# Interface mutations in a minibinder against a bacterial YcfA family protein

The target is a bacterial protein of the YcfA family, or possibly one domain of it. Its site consists of β-strands and adjoining loops rich in arginine and lysine.

Target sequence: MPPLPVVSGTHCIETLKKLGYVAARTKGSHARLRCLDRKPVTVPLHDVLDRGTLRSILRSIGVSVDEFVRLLKE

Starting sequence of the 80-residue minibinder: GPREAFREVRRILRRLAEHRSLSLREVRRGIERALDLLDGAVLEVNEAGPAAAHLEPEVANLGERIVVLMRRARRAAARQ

Predicted complex (target, then binder):
Amino acid sequence: MPPLPVVSGTHCIETLKKLGYVAARTKGSHARLRCLDRKPVTVPLHDVLDRGTLRSILRSIGVSVDEFVRLLKE
Amino acid sequence: GPREAFREVRRILRRLAEHRSLSLREVRRGIERALDLLDGAVLEVNEAGPAAAHLEPEVANLGERIVVLMRRARRAAARQ
């Protein structure tokens, strides 16, 4: 299993936007994102996103770590 | 709070599932309203931290039900 990358919440959001996610609402330290035909997701706006949290996000939307890493690179 | 929002989301989703005569516009409006309510409730749950962690399964369940209806509505629109 490839290692999870170390990313900020903002970088995670920018990466998810490549899948079609858009920022819908932000409150406090969390952002809510929506995507056509995919589950909405919440991303904490931390400078360093907890690895467990990133894993949970990717699992909830059905995106593999490999796919996420590819999207990070373009 | 979050429980009131969840009840309203459930009411909207039941209506969308049971009323076959709704127009595509009405269905899209209902989905958008349910998403707005769910988004607000989820952000409240996240800000409350561990005290509201027991609500996570309902958040997941409601999110999945909304996606099913979104996909159904999109397919219906494509037949137009």
């Amino acid at each position: 299993m490839p290692p999870l990358p170390v990313v900020s919440g903002t970088h995670c959001i920018e990466t998810l936007k490549k899948l079609g996610y858009v920022a819908a609402r932000t409150k406090g330290s969390h952002a809510r994102l929506r995507c056509l035909d995919r589950k909405p997701v919440t991303v904490p706006l931390h400078d360093v996103l907890d690895r467990g949290t990133l894993r949970s996000i990717l699992r909830s939307i059905g995106v593999s770590v490999d796919e996420f890493v590819r999207l990070l690179k373009e | 709070g979050p429980r009131e929002a969840f009840r309203e989301v459930r009411r909207i989703l039941r209506r969308l599932a049971e009323h076959r005569s709704l127009s595509l516009r009405e269905v899209r409006r209902g989905i958008e309203r349910a998403l707005d309510l769910l988004d607000g409730a989820v952000l409240e749950v996240n800000e409350a931290g561990p005290a509201a962690a027991h609500l996570e399964p309902e958040v997941a369940n409601l999110g999945e039900r909304i996606v099913v209806l979104m996909r159904r509505a999109r397919r219906a629109a494509a037949r137009q």

All structures and changes in binding described here are computed predictions, not laboratory measurements.

In the starting model, binder helix 2 lies across the target's strands, meeting Arg25, Lys27, His30, Arg32 and Arg34, and reaches the turn at Gly28 and Ser29. Helix 3 meets the target loop that carries Leu36, Asp37 and Lys39. Each trial is made from, and compared with, the parent sequence, meaning the best design up to that point.

## 1. Glu47→Gln

In summary, Glu47→Gln is a predicted setback. Glu47, on binder helix 2, rests against target Gly28 and hydrogen bonds to His30 and the backbone of Ser29. Glutamine has a similar shape but trades the carboxylate for a neutral amide, which may be a poorer acceptor at this turn. The variant cannot be placed reliably on the target, so its contacts are unknown.

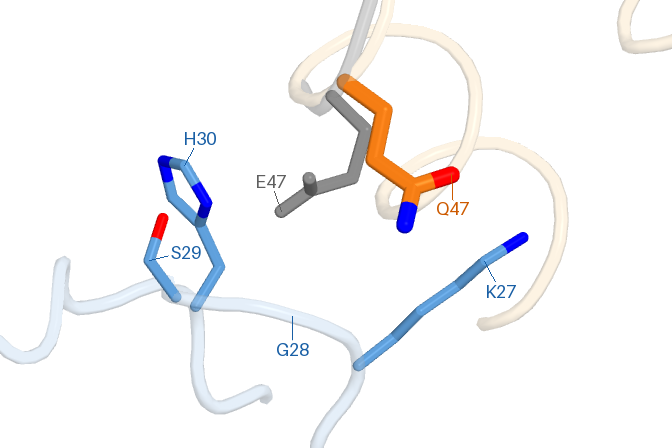
Glu47→Gln overlaid on the parent's pose, with the old side chain in gray, the new one in orange, and target Lys27, Gly28, Ser29 and His30 in blue. These views use one predicted model apiece and draw its polar contacts as dashes; some don't hold up in repeat predictions, and the text doesn't count them.

## 2. Arg74→Met

The binder is changed by Arg74→Met, and what follows for predicted binding is impairment. Arg74, on helix 3, lies against target Leu36 and forms a salt bridge with Asp37. Methionine could suit the leucine but cannot pair with the aspartate. That loss is a plausible cause, although the variant's pose is uncertain.

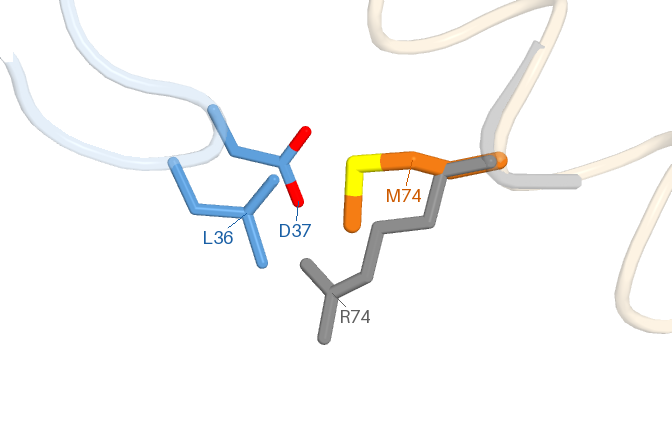
Arg74→Met overlaid on the parent's pose, beside target Leu36 and Asp37.

## 3. Asp39→Pro

With Asp39→Pro, the binder's modelled hold on the target loosens. Asp39, on helix 2, sits against target Arg32 and forms salt bridges with Arg32 and Arg34. No dependable complex emerges for the variant. Proline removes the charge and tends to distort helices, and either effect could be responsible.

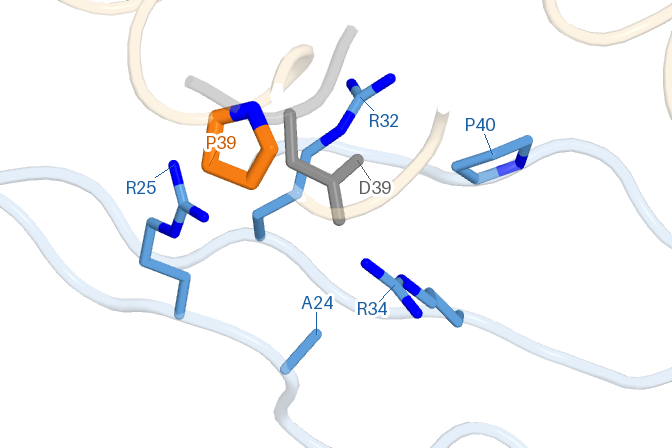
Asp39→Pro superimposed on the parent's pose, near target Arg25, Arg32 and Arg34.

## 4. Leu43→Lys

Leu43→Lys amounts to a computed setback. Leu43, on helix 2, nestles among target Arg25, Lys27, His30 and Arg32, whose side chains offer nonpolar surface as well as polar groups. Lysine brings a positive charge into this basic cluster. Repulsion is a reasonable inference, but there is no trustworthy pose to confirm it.

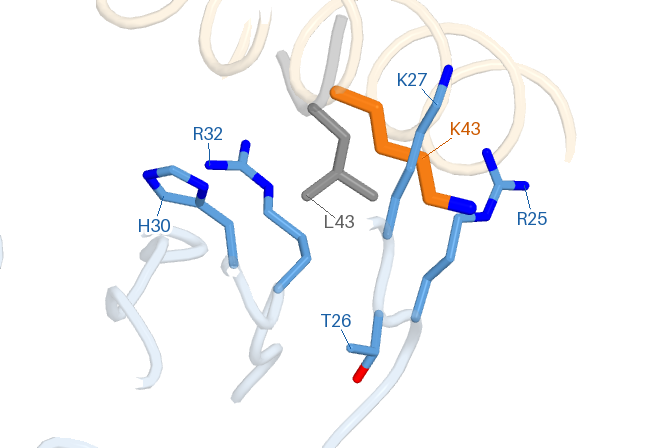
Leu43→Lys overlaid on the parent's pose, among target Arg25, Lys27, His30 and Arg32.

## 5. Glu44→Asp

The mutation is Glu44→Asp, and a large enhancement of predicted binding follows. Glu44, on helix 2, only grazes target Lys27, whereas the shorter aspartate forms a salt bridge with it. Elsewhere, binder Leu35 gains a backbone hydrogen bond to target Arg34 and contact with Pro40, while binder Glu47 loses its hydrogen bond to target His30. These distant changes suggest that the helix settles differently, so the gain need not come from the salt bridge itself. The variant becomes the parent sequence.

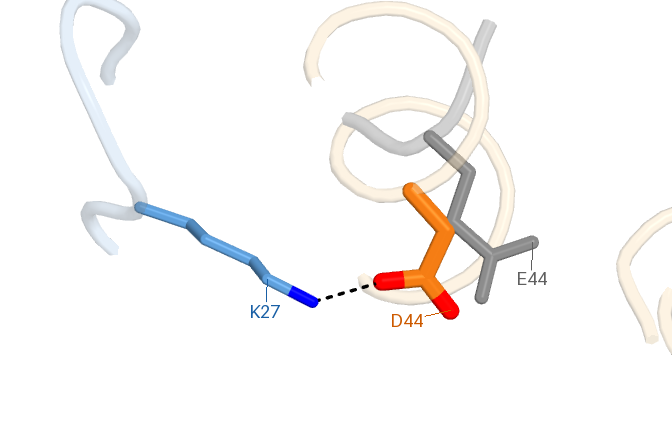
Glu44→Asp beside target Lys27.

## 6. Val42→Ala

With Val42→Ala, the predicted hold on the target tightens. Both side chains contact target Arg32 from helix 2, and the smaller one may let this part of the helix sit closer. Binder Asn46 now reaches target Thr42, and the gains at binder Glu47 include a hydrogen bond to the backbone of target His30. Binder Leu35 gives up its newly gained contacts, and Val67 loses contact with target Arg38. Ala42 is carried forward with Asp44.

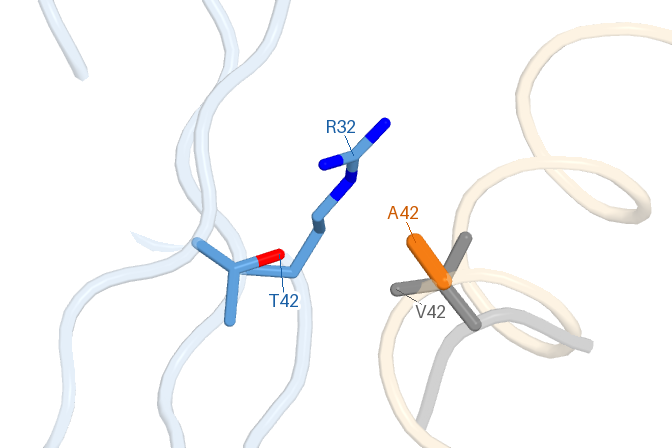
Val42→Ala with target Arg32 and Thr42.

## 7. Asp39→Glu

The prediction for Asp39→Glu is a large setback. Glutamate keeps the salt bridge with target Arg34 but loses that with Arg32, although it still touches that residue. It also extends to target Ala24 and Arg25, hydrogen bonding to the latter's backbone. Negative charge alone appears insufficient here, since the length of aspartate probably positions it to pair with both arginines.

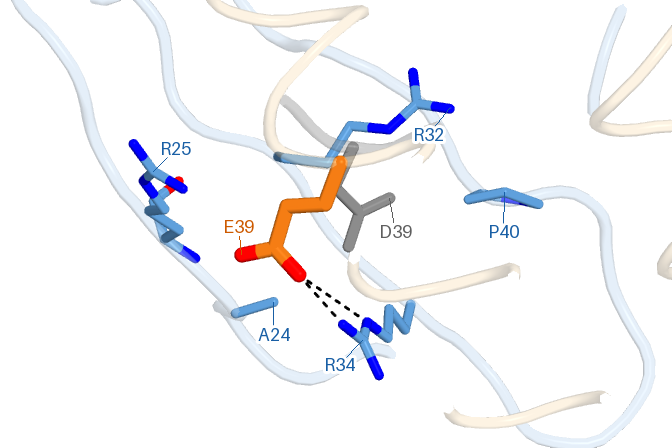
Asp39→Glu among target Ala24, Arg25, Arg32 and Arg34.

## 8. Glu47→Arg

Changing the binder by Glu47→Arg severely impairs computed binding. In the parent sequence, Glu47 lies against target Lys27 and Gly28 and hydrogen bonds with Ser29 and His30. Arginine retains only the Lys27 contact and places its positive charge near that lysine's. Lost hydrogen bonds and repulsion likely outweigh the restored contact between binder Val67 and target Arg38.

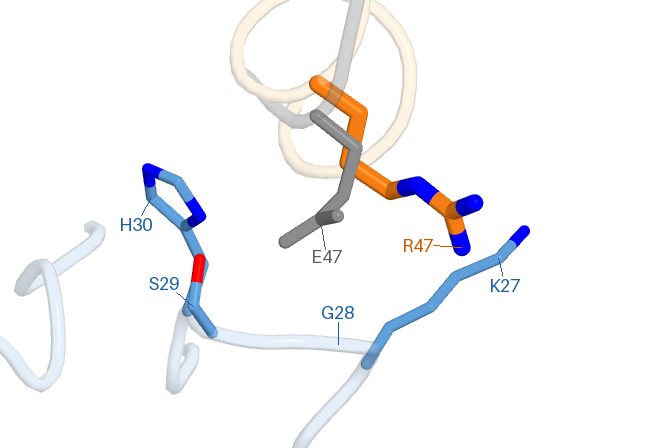
Glu47→Arg beside target Lys27, Gly28, Ser29 and His30.

## 9. Asn46→Thr

With Asn46→Thr, the expected hold on the target is essentially unchanged. Asn46, on helix 2, touches target His30 and Thr42, while threonine touches only His30. Binder Glu47 also loses its hydrogen bond to the His30 backbone. Neither lost contact seems essential, and the parent sequence stays as it is.

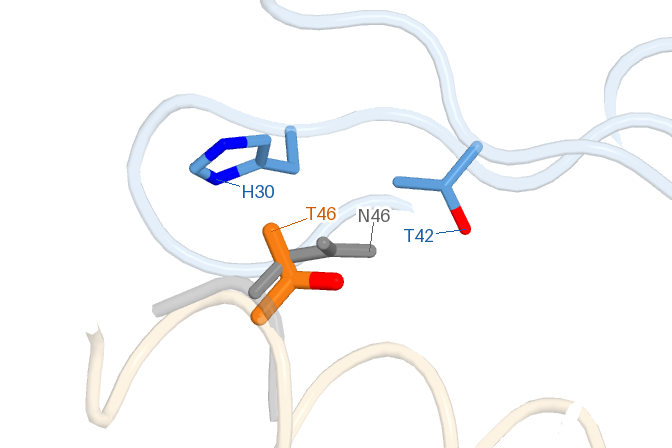
Asn46→Thr with target His30 and Thr42.

## 10. Asn46→Ala

In summary, Asn46→Ala is a predicted improvement. Like threonine, alanine keeps contact with target His30 and gives up Thr42, and binder Glu47 again loses its bond to the His30 backbone. The contacts therefore do not explain why alanine fares better. Its small size and strong preference for helices are possible reasons. Ala46 joins Ala42 and Asp44 in the parent sequence.

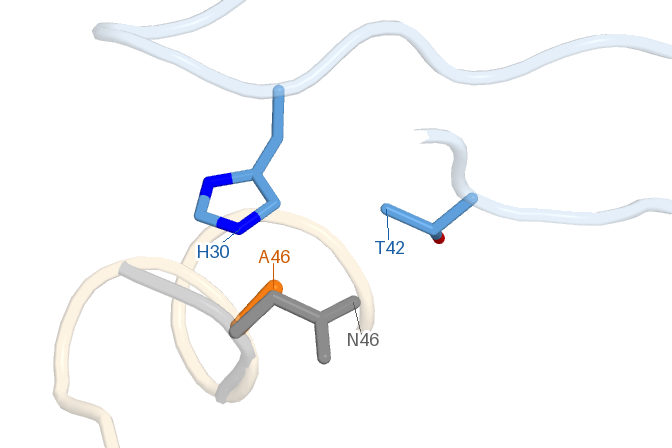
Asn46→Ala with target His30 and Thr42.

## 11. Asp39→Trp

The binder is changed by Asp39→Trp, and modelled binding is greatly impaired. Tryptophan cannot replace the aspartate's salt bridges with target Arg32 and Arg34, and its bulky ring may be hard to fit against the strands. The variant has no well-defined position on the target, so the effects of charge and size cannot be separated.

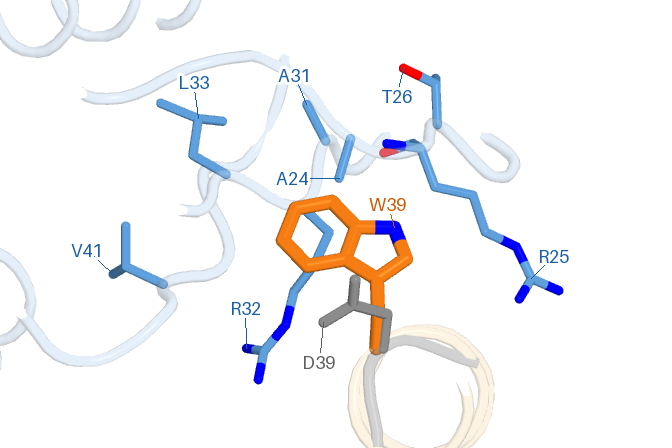
Asp39→Trp superimposed on the parent's pose, near target Ala24, Arg25, Ala31 and Arg32.

## 12. Met70→Glu

With Met70→Glu, the computed hold stays about the same. Met70, on helix 3, only brushes target Cys35, Leu36 and Arg38, and glutamate makes similarly marginal contact with Asp37. The position seems too peripheral for the added charge to matter. The mutation is not retained.

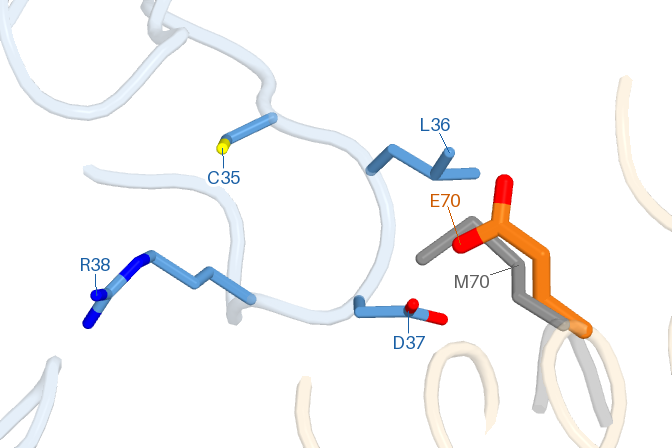
Met70→Glu near target Cys35, Leu36, Asp37 and Arg38.

## 13. Asp44→Trp

Asp44→Trp is predicted to be a neutral change. The salt bridge with target Lys27 gives way to a glancing contact, while binder Asp36 gains a backbone hydrogen bond to target Arg25. The salt bridge thus appears dispensable, at least with Ala42 and Ala46 present. The new hydrogen bond may compensate, or the gain in trial 5 may owe more to removing glutamate than to adding an ion pair. Asp44 remains in the parent sequence.

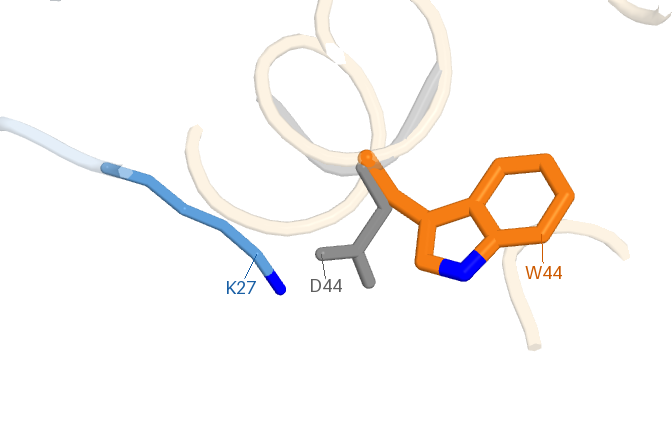
Asp44→Trp beside target Lys27.

## 14. Glu47→Trp

The mutation is Glu47→Trp, and impairment of predicted binding follows. Tryptophan still leans on target Lys27 but loses the Gly28 contact and the hydrogen bonds to His30 and the Ser29 backbone. Together with the glutamine and arginine variants, this suggests that the turn favors a charged hydrogen-bond acceptor, for which bulk is no substitute.

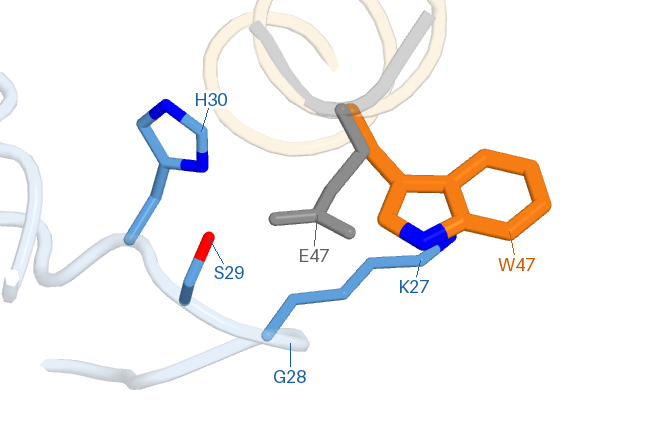
Glu47→Trp beside target Lys27, Gly28, Ser29 and His30.

## 15. Asp39→Leu

With Asp39→Leu, the binder's modelled hold loosens sharply. Leucine branches at the same point as aspartate but offers no charge to target Arg32 and Arg34, and the variant's placement is unresolved. Because leucine suits helices well, the result points to the missing carboxylate rather than to helix disruption.

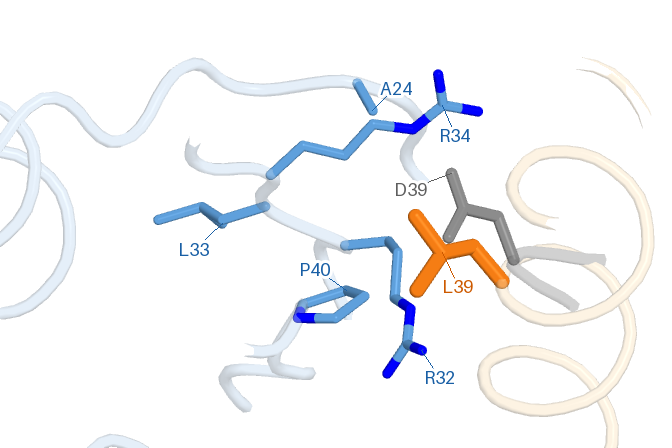
Asp39→Leu overlaid on the parent's pose, near target Arg32, Arg34 and Pro40.

## 16. Asp36→Glu

The computed outcome for Asp36→Glu is neutral. Asp36, on helix 2, forms a salt bridge with target Arg34, whereas glutamate only skims Arg25 and Arg34. The loss may cost little because binder Asp39 also pairs with Arg34. The parent sequence keeps Asp36.

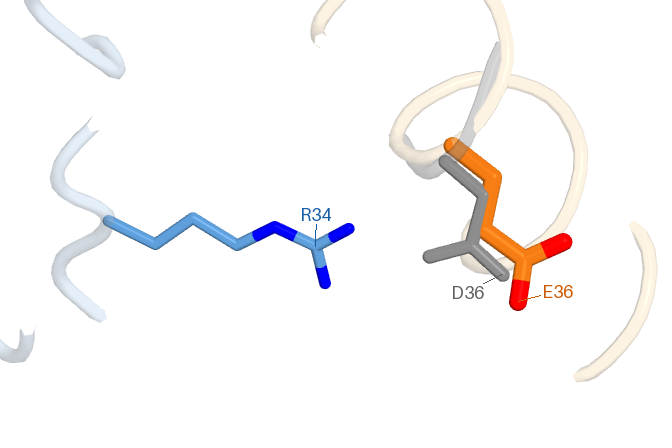
Asp36→Glu beside target Arg34.

## 17. Gly63→Glu

Changing the binder by Gly63→Glu has no net effect on predicted binding. Gly63, on helix 3, scarcely reaches target Lys39 and Pro40. Glutamate rests on Pro40 and adds a salt bridge with target Arg32, but binder Glu64 loses its packing against Lys39. These changes may offset each other, or Arg32 may gain little from another acidic partner. The mutation is not carried forward.

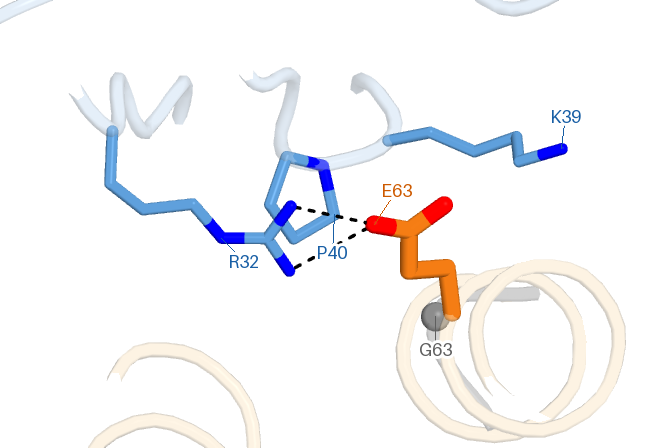
Gly63→Glu with target Arg32, Lys39 and Pro40.

## 18. Leu43→Glu

With Leu43→Glu, the expected hold on the target loosens greatly. Glutamate keeps contact with target Arg25, Lys27 and Arg32 and forms a salt bridge with Arg25, but loses the leucine's contacts with His30 and Ala31. A new contact between binder Met70 and target Leu36 does not make up the difference. Since lysine also fares poorly, this position probably needs nonpolar packing more than a charge of either sign.

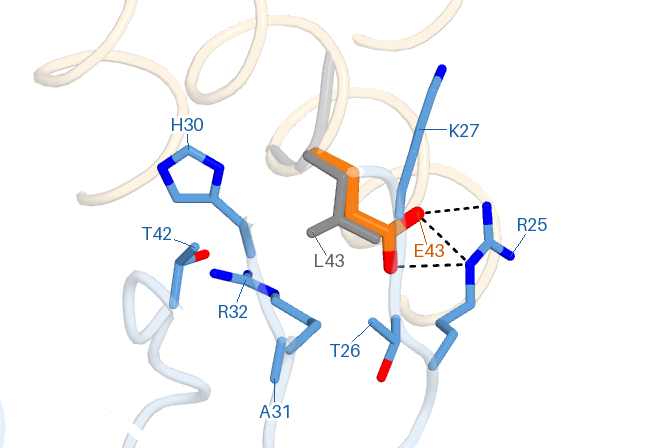
Leu43→Glu among target Arg25, Lys27, His30, Ala31 and Arg32.

## The resulting design

The best design overall carries Val42→Ala/Glu44→Asp/Asn46→Ala, all on helix 2. Its predicted binding is far better than that of the starting sequence, and its interface is modelled with confidence.

Final sequence: GPREAFREVRRILRRLAEHRSLSLREVRRGIERALDLLDGAALDVAEAGPAAAHLEPEVANLGERIVVLMRRARRAAARQ

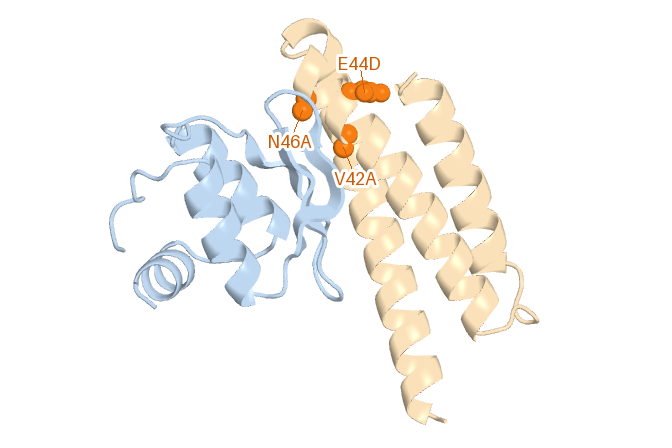
The whole final complex, with the target in pale blue, the binder in pale orange, and the side chains of Val42→Ala/Glu44→Asp/Asn46→Ala as orange spheres.

## What the target wants from a binder

The predictions favor a helix that presents well-placed acids on either side of a hydrophobic anchor, with binder positions 39, 43 and 47 carrying the interface. Position 39 favors aspartate, paired with target Arg32 and Arg34, and even glutamate is a poor replacement. Position 43 favors leucine, set among target Arg25, Lys27, His30, Ala31 and Arg32. Position 47 favors glutamate, hydrogen bonded to target His30 and the Ser29 backbone.

Around this core, the models prefer small alanine side chains at binder positions 42 and 46. At position 44 they prefer aspartate to glutamate, although tryptophan does about as well as aspartate once both alanines are present. On helix 3, arginine is favored over methionine at position 74, even though its starting salt bridge with target Asp37 is not among the final design's contacts. Positions 36, 63 and 70 each accept glutamate without predicted benefit.

The predictions argue against replacing Asp39 or Glu47, and against a charge of either sign at position 43. They also give no support to adding acids simply because the site is basic: a new salt bridge may add nothing to predicted binding, and at position 43 it does not compensate for the lost leucine.